Mutating a minibinder against the protease inhibitor Inh

The starting design is a 94-residue minibinder that rests its first strand and second helix against the protease inhibitor Inh from Wenxinia saemankumensis. All structures and binding effects here are computed, not measured.

Target sequence: MIVPPEPVELEAGLPFMGSWDCDGMARMTFRPDGYDQGGVVLTYAQLEEIVPGRMWGIVMTDGYVVTVEADGSDWLTWHSPQSGDTFRCRRIEEG

Starting binder: RERRRFLLRGFSKESLRELEREFARKLREFLEELRREGDGPEIREVDVDLDEDNGEITITFEFDDDASEEDLWRIFRFILLIIAEFIRELARRQ

A model of the two together, with the target as the first chain:
């Protein structure tokens, strides 16, 4: 029987954790247990560190792919290799 | 010399055997295409290992020298897309 991968939980201390305003387009939230893209919640299948401490690739359990590059604590470059979209995101405080 | 590993988890034994065969073939074709272009990273070896008991696939790359950030990006981007395509293919077969 072929089944999809089980979700994994990511470390809360990763630099891309938290909420981000991406070019005014959507709010992206990375939590240890899931990724919220504009109200659509996905779970993680895989995390790869592309450039140590700075750039990661994230594969979701439905096959959606996001890469993120941290630029200090306040900025994140979000990219989808599948759509080709790239957004510059600014950290949002939730509270 | 640099060694990078991808660990894929959460697959059944049947899924892992199919993925391992398809990953190995597609991965080698991609790496050969990079070599033919002449500006790709110098990869010494690629190994795909199946751990059926833990439901894991490990893909290991060994580079002759330190890979540049651009080279790592090209390889990782391709690997991420292969993984994503297999996940979608598995979902389609359900």
């Amino acid at each position: 029987m072929i089944v999809p991968p089980e979700p994994v939980e990511l470390e809360a201390g990763l630099p891309f954790m938290g909420s981000w305003d991406c070019d005014g387009m959507a709010r992206m939230t990375f939590r240890p247990d899931g990724y919220d893209q504009g109200g659509v919640v996905l779970t993680y299948a895989q995390l790869e560190e592309i450039v140590p401490g700075r750039m990661w690739g994230i594969v979701m359990t439905d096959g959606y792919v996001v890469t993120v590059e941290a630029d200090g604590s306040d900025w994140l470059t979000w990219h989808s290799p599948q759509s080709g979209d790239t957004f510059r995101c600014r950290r949002i405080e939730e509270g | 010399r640099e060694r990078r590993r991808f660990l894929l988890r959460g697959f059944s034994k049947e899924s892992l055997r199919e993925l391992e065969r398809e990953f190995a073939r597609k991965l080698r074709e991609f790496l050969e295409e990079l070599r033919r272009e002449g500006d790709g990273p110098e990869i010494r070896e690629v190994d795909v290992d199946l751990d059926e008991d833990n439901g894991e696939i490990t893909i290991t790359f060994e580079f002759d020298d330190d890979a540049s950030e651009e080279d790592l990006w090209r390889i990782f981007r391709f690997i991420l897309l292969i993984i994503a395509e297999f996940i979608r293919e598995l979902a389609r077969r359900q």

Binder strand 1 hydrogen-bonds to target Gln46 and Glu49. Helix 2 lies across the target's strands, reaching from Val51 and Arg54 past Val59 and Gly63 to the target's N-terminal loop. Each round mutates the best design so far, called the parent, and only a predicted improvement replaces it.

1. Would ordering R4I give me a better binder? Result: No, a far worse one is predicted. In strand 1, binder Arg4 hydrogen-bonds to the backbone of target Glu49. Isoleucine's side chain cannot make such a bond, which may explain why the variant finds no reliable placement.

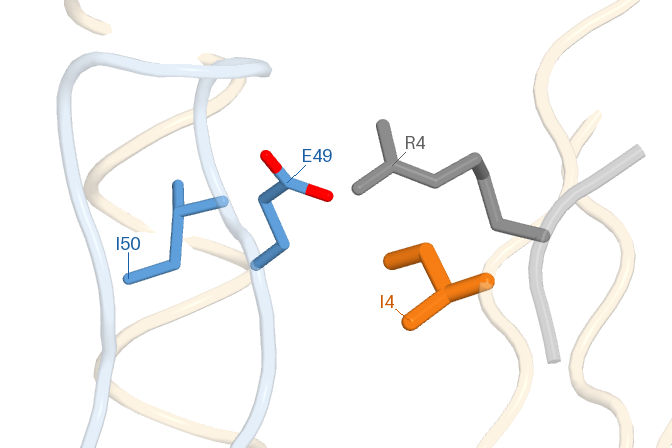
R4I beside target Glu49 and Ile50, with the old side chain gray, the new one orange and target residues blue. Here and below, any dashes link polar atoms that lie close in one sampled model; only those that persist from model to model count as bonds in the text.

2. Is E69D+W73A+R77I better, worse or equivalent? Result: Better, as modelled, and it becomes the parent. Along helix 2, binder residue 69 loses its contact with target Val51 and salt bridge to Arg54, while Ala73 gives up tryptophan's packing against target Ile50, Met55, Thr67 and His79. Binder Ile77 keeps target Pro81 and adds Thr67. Those losses make the gain hard to explain from contacts.

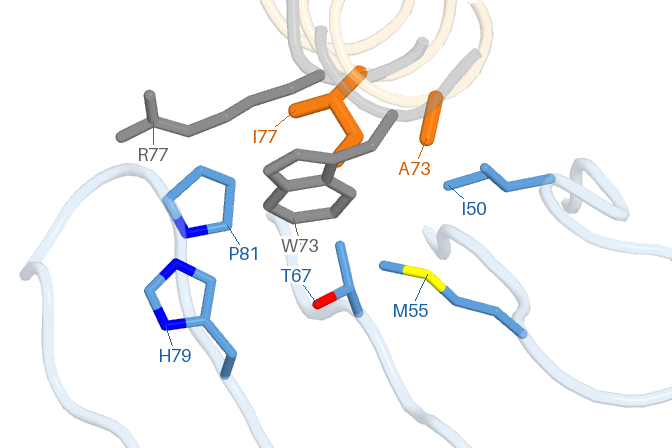
R77I and W73A near target Ile50, Met55, Thr67 and Pro81.

3. How would binding shift with L7Y+F11L+L80M? Result: It is predicted to weaken. Binder Tyr7 makes a backbone hydrogen bond to target Gln46, and Met80 keeps leucine's partners, target Glu48, Gly57 and Val59. In the binder's loop, however, Leu11 loses target Pro5. Aromatic rings pack well against proline, so that loss is a plausible cause.

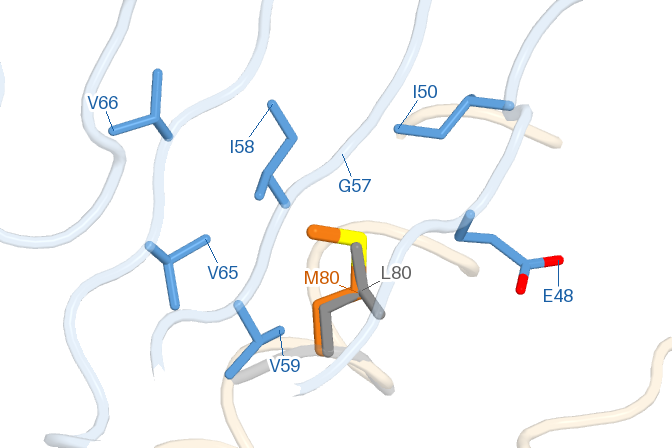
L80M among target Glu48, Gly57 and Val59.

4. Would A84S give me a better binder? Result: No, a roughly equivalent one is expected. On helix 2, Ser84 stays against target Gly63 and adds hydrogen bonds to its backbone and to target Gln82. These may only repay the cost of taking a hydroxyl out of water.

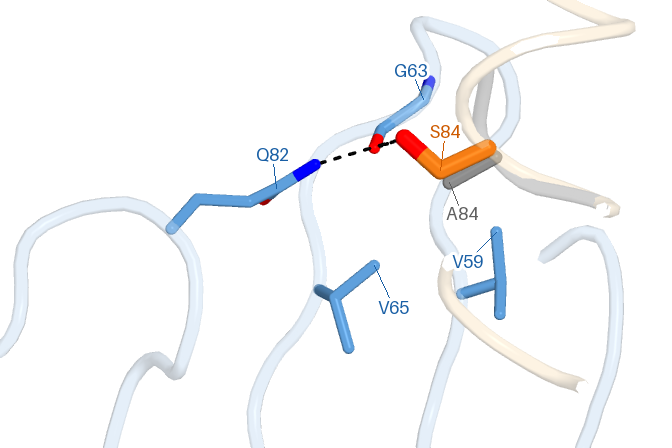
A84S beside target Gly63 and Gln82.

5. How does R88K rate: better, worse or equivalent? Result: About equivalent in the prediction. Either long, positive side chain on helix 2 touches target Gly63, suggesting that this contact does not need arginine's tip.

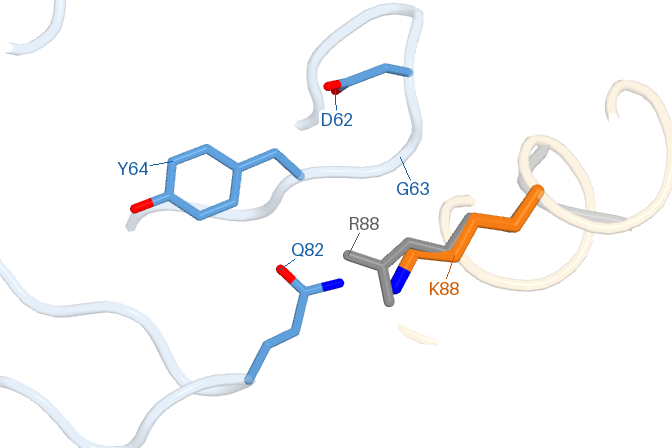
R88K near target Asp62 and Gly63.

6. What would L80V+I87W+L90T do to binding? Result: It is predicted to weaken sharply. In the parent's helix 2, Leu80 covers target Gly57 and its neighbours, Ile87 meets target Pro5, Asp62 and Gly63, and Leu90 touches target Ile2. Reshaping all three leaves no dependable docking, and the blame cannot be divided.

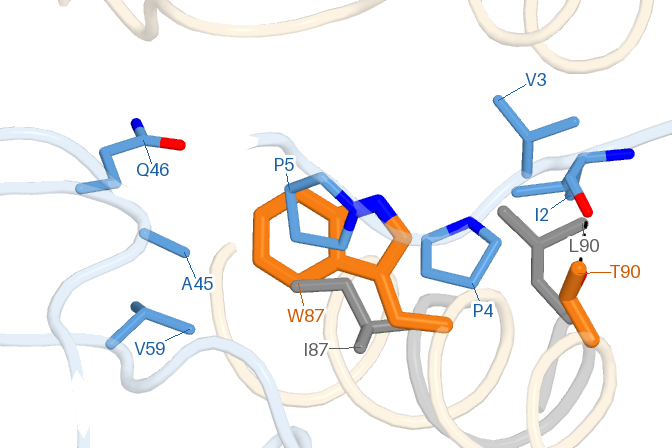
I87W and L90T near target Ile2, Pro5 and Val59.

7. Would ordering L8R+L81Q+A84V improve on the parent? Result: No, it is modelled as far worse. Binder Leu8 only grazes target Gln46, but Leu81 lies against target Val65, Pro81 and Gln82, and Ala84 against Gly63. The variant cannot be placed reliably; added polarity at 81 or crowding at 84 could be responsible.

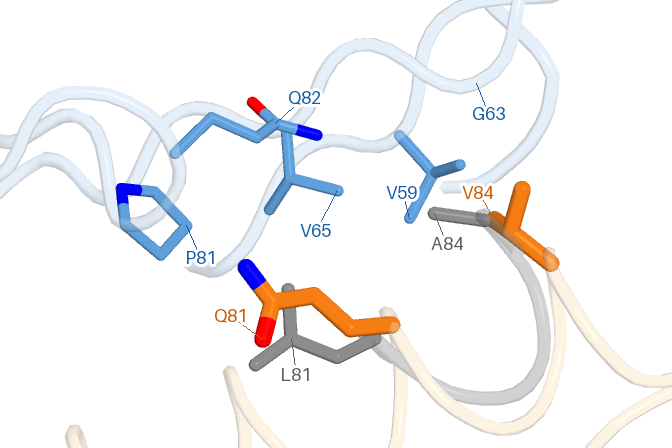
L81Q and A84V near target Gly63, Val65 and Pro81.

8. Is F6I better, worse or equivalent? Result: Predicted better, and carried forward. On strand 1, Ile6 keeps the contact with target Glu48. Binder Asp69, Ala73 and Phe76 gain target Val51, Met55 and Glu48 respectively, while binder Leu90 leaves target Ile2. The smaller side chain may let helix 2 settle differently.

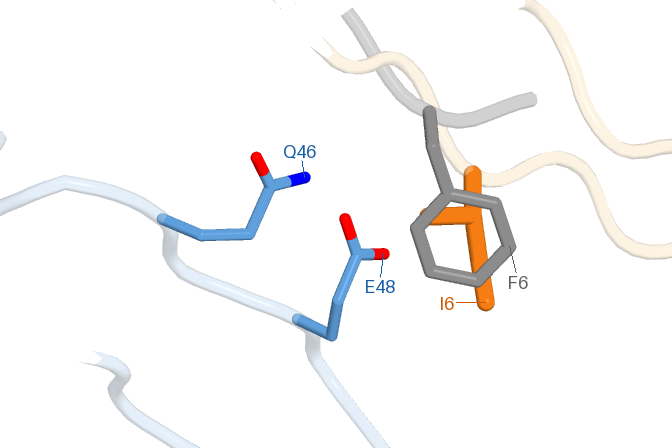
F6I beside target Gln46 and Glu48.

9. How would binding respond to L7E+F76I+L81M? Result: It is expected to stay about the same. Binder Glu7 still bonds to target Gln46 through its backbone, which needs no particular side chain. Binder Ile76 retains target Glu48 and Ile50, and Met81 retains leucine's partners, so these helix positions seem to accept other hydrophobic residues.

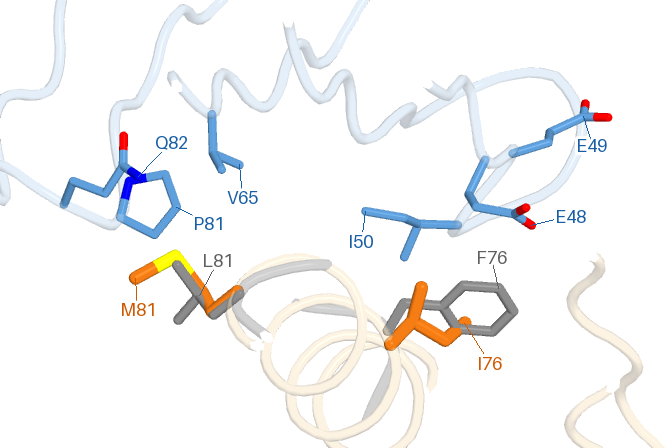
L81M and F76I near target Glu48, Ile50, Val65 and Pro81.

10. Would L80H give me a better binder? Result: No, the prediction is far worse. Binder Leu80 sits over target Glu48, Gly57 and Val59, and with histidine no trustworthy complex emerges. Glycine leaves room for a visiting side chain, and a polar, rigid ring probably fills that space poorly.

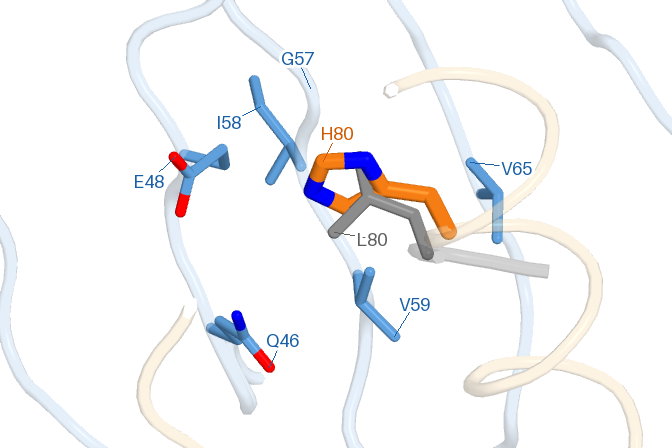
L80H among target Glu48, Gly57 and Val59.

11. Is R4G+F11V+I83Y better, worse or equivalent? Result: Worse, as computed. On helix 2, Tyr83 gains packing against target Gln46 and Val59. But binder Gly4 loses arginine's hydrogen bonds to the backbone of target Glu49 and Ile50, and Val11 lets go of target Pro5. The losses appear to outweigh the gain.

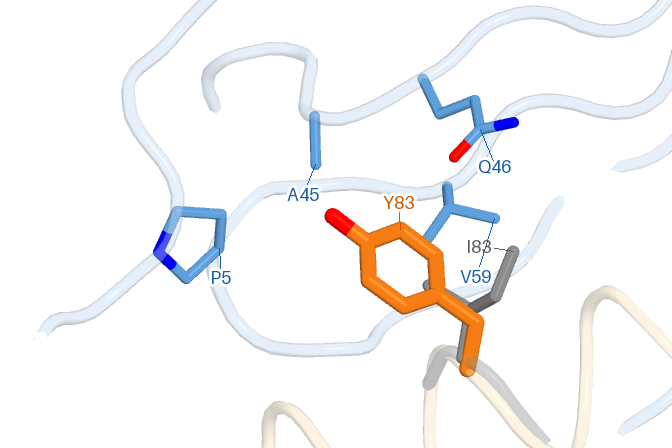
I83Y near target Gln46 and Val59.

12. How would binding shift with F11I+A73F+A84F? Result: It is predicted to weaken greatly. The binder loses its ring beside target Pro5, while alanines facing target Met55 and Gly63 become bulky. No convincing placement remains. Crowding along helix 2 is plausible, though no mutation is isolated.

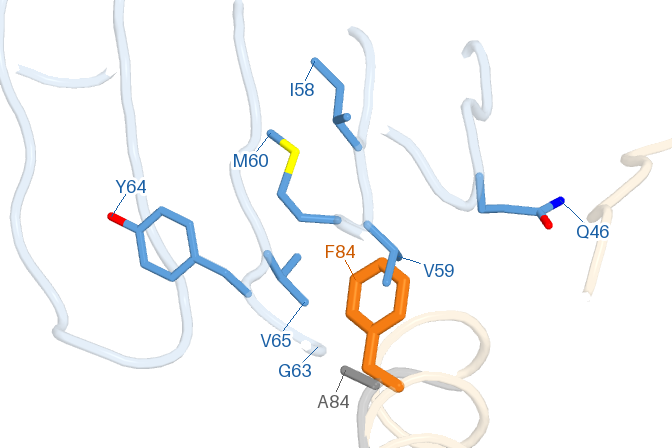
A84F, laid onto the parent's pose, near target Val59, Gly63 and Val65.

13. Would ordering R5N+L80R+I87S get me a better binder? Result: No, a far worse one is expected. Binder Arg5 merely brushes target Glu48, whereas Leu80 and Ile87 cover the surface around target Val59 and Gly63. Making those two charged and polar probably explains why the docking becomes uncertain.

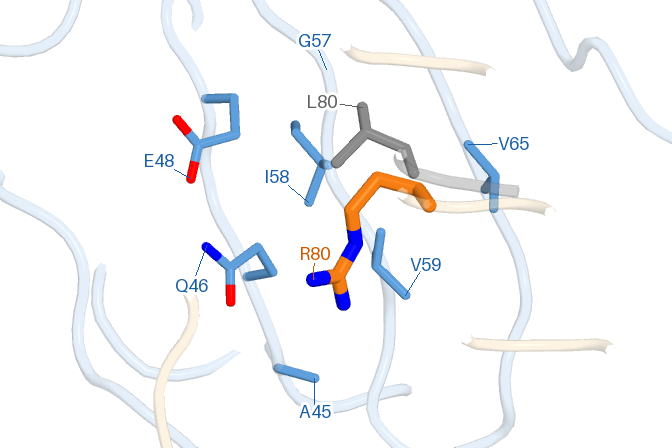
L80R, laid onto the parent's pose, near target Glu48, Gly57 and Val59.

14. How does F11Y rate: better, worse or equivalent? Result: Better in the prediction, making it the parent. Binder Tyr11 keeps an aromatic ring against target Pro5, while binder Gln94 slips off target Ile2. The hydroxyl has no evident partner, so the contacts leave this gain unexplained.

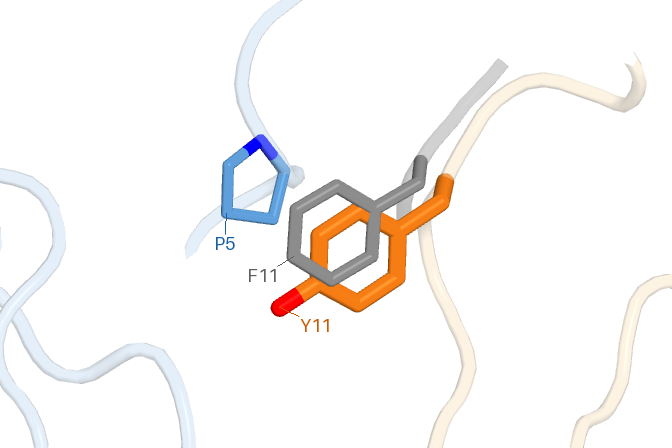
F11Y beside target Pro5.

15. What would I6V do to binding? Result: Little or no shift is predicted. Binder Val6 still reaches target Glu48 from strand 1, so isoleucine's extra carbon seems dispensable. The parent keeps Ile6.

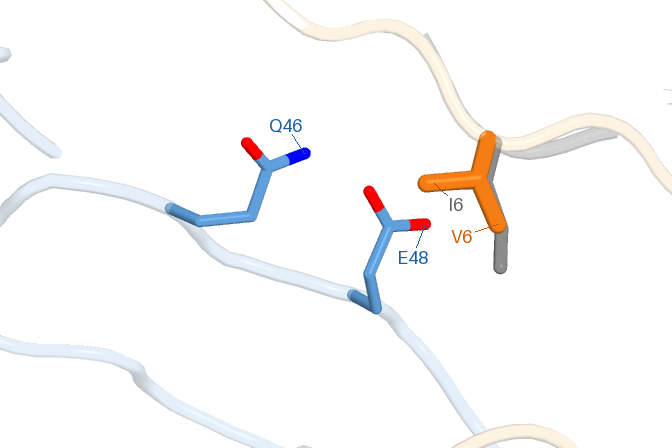
I6V beside target Gln46 and Glu48.

16. Would E14M+D69Y+F76R give me a better binder? Result: No, it is computed to be far worse. On helix 1, Met14 loses target Met1 and Ile2. Binder Tyr69 touches target Val51 and Pro52 but forfeits the salt bridge that the parent's Asp69 now makes with target Arg54. Binder Arg76 bonds to the backbone of target Ile50 while binder Arg4 loses its bonds there, so the arginines may compete.

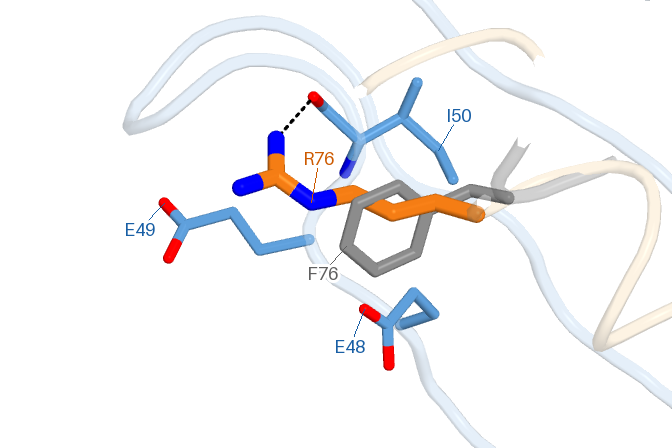
F76R near target Glu48, Glu49 and Ile50.

17. Is Y11V+S12N+D69R better, worse or equivalent? Result: Far worse, as modelled. In the binder's loop, Val11 loses target Pro5, and Asn12 loses serine's hydrogen bond to the backbone of target Met1. Binder Arg69 pairs with the target's own Glu69 but brings positive charge close to target Arg54. Repulsion and a loosened loop could both contribute.

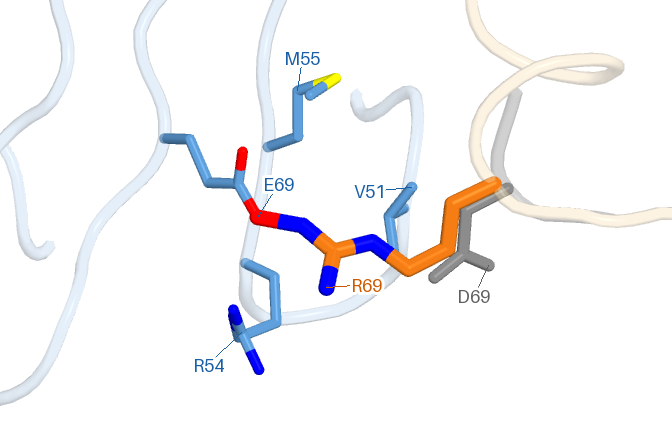
D69R near target Val51, Arg54 and Glu69.

18. How would binding respond to S15Q+L81M+A91L? Result: It is predicted to strengthen, and all three mutations are kept. From helix 1, Gln15 hydrogen-bonds to the backbone of target Val3. On helix 2, Leu91 reaches target Asp62, where alanine had no lasting contact, and Met81 preserves leucine's contacts. Longer reach at 15 and 91 may help, though neither is tested alone.

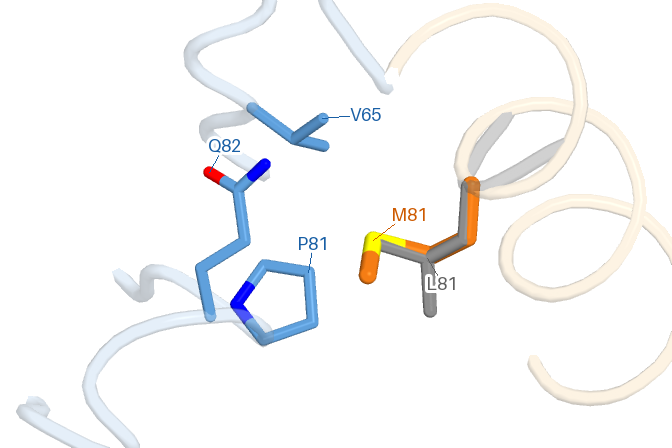
L81M among target Val65, Pro81 and Gln82.

19. Would ordering L8I improve on the parent? Result: No, an about equivalent binder is predicted. Either side chain on strand 1 only skims target Gln46, so the swap probably has little to act on.

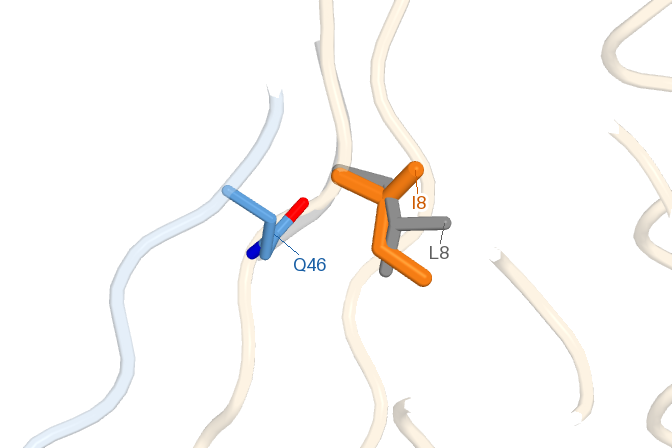
L8I beside target Gln46.

The best design comes from round 18 and carries F6I+F11Y+S15Q+E69D+W73A+R77I+L81M+A91L. It is predicted to bind far better than the start, with a confidently modelled interface.

Final binder: RERRRILLRGYSKEQLRELEREFARKLREFLEELRREGDGPEIREVDVDLDEDNGEITITFEFDDDASDEDLARIFIFILMIIAEFIRELLRRQ

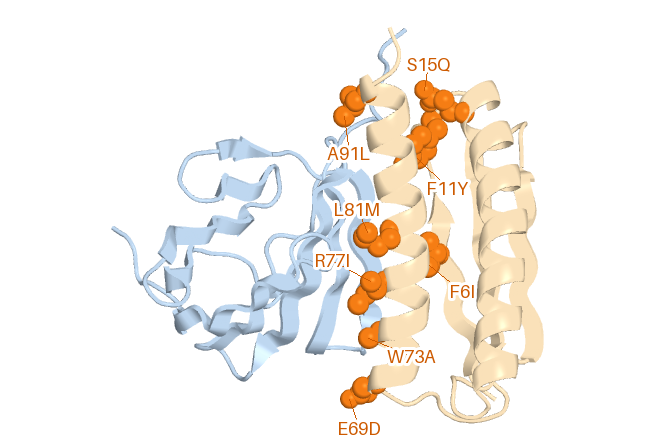
The final complex, with the target pale blue, the binder pale orange and side chains that differ from the start as orange spheres.

The predictions favor a largely hydrophobic helix face across this target's strands. Its clearest requirement is binder Leu80 over target Gly57 and Val59. Around it, they favor Ile77, Ile87, a hydrophobic residue at 76, leucine or methionine at 81, and a small residue at 84 facing target Gly63. Toward the helix ends, the best design sets Asp69 against target Arg54 and Leu91 against target Asp62.

Elsewhere on the binder, they favor Arg4 bonding to the target backbone, isoleucine or valine at 6, a backbone hydrogen bond from 7, and an aromatic ring at 11, preferably tyrosine, on target Pro5. Binder Gln15 adds a link to the same target loop.

They argue most directly against isoleucine at binder position 4 and histidine at 80. On the weaker evidence of combined mutations, they also disfavor other replacements for Leu80 or Ile87, bulk at 84, glutamine at 81, arginine at 76, tyrosine or arginine at 69, and losing the ring at 11.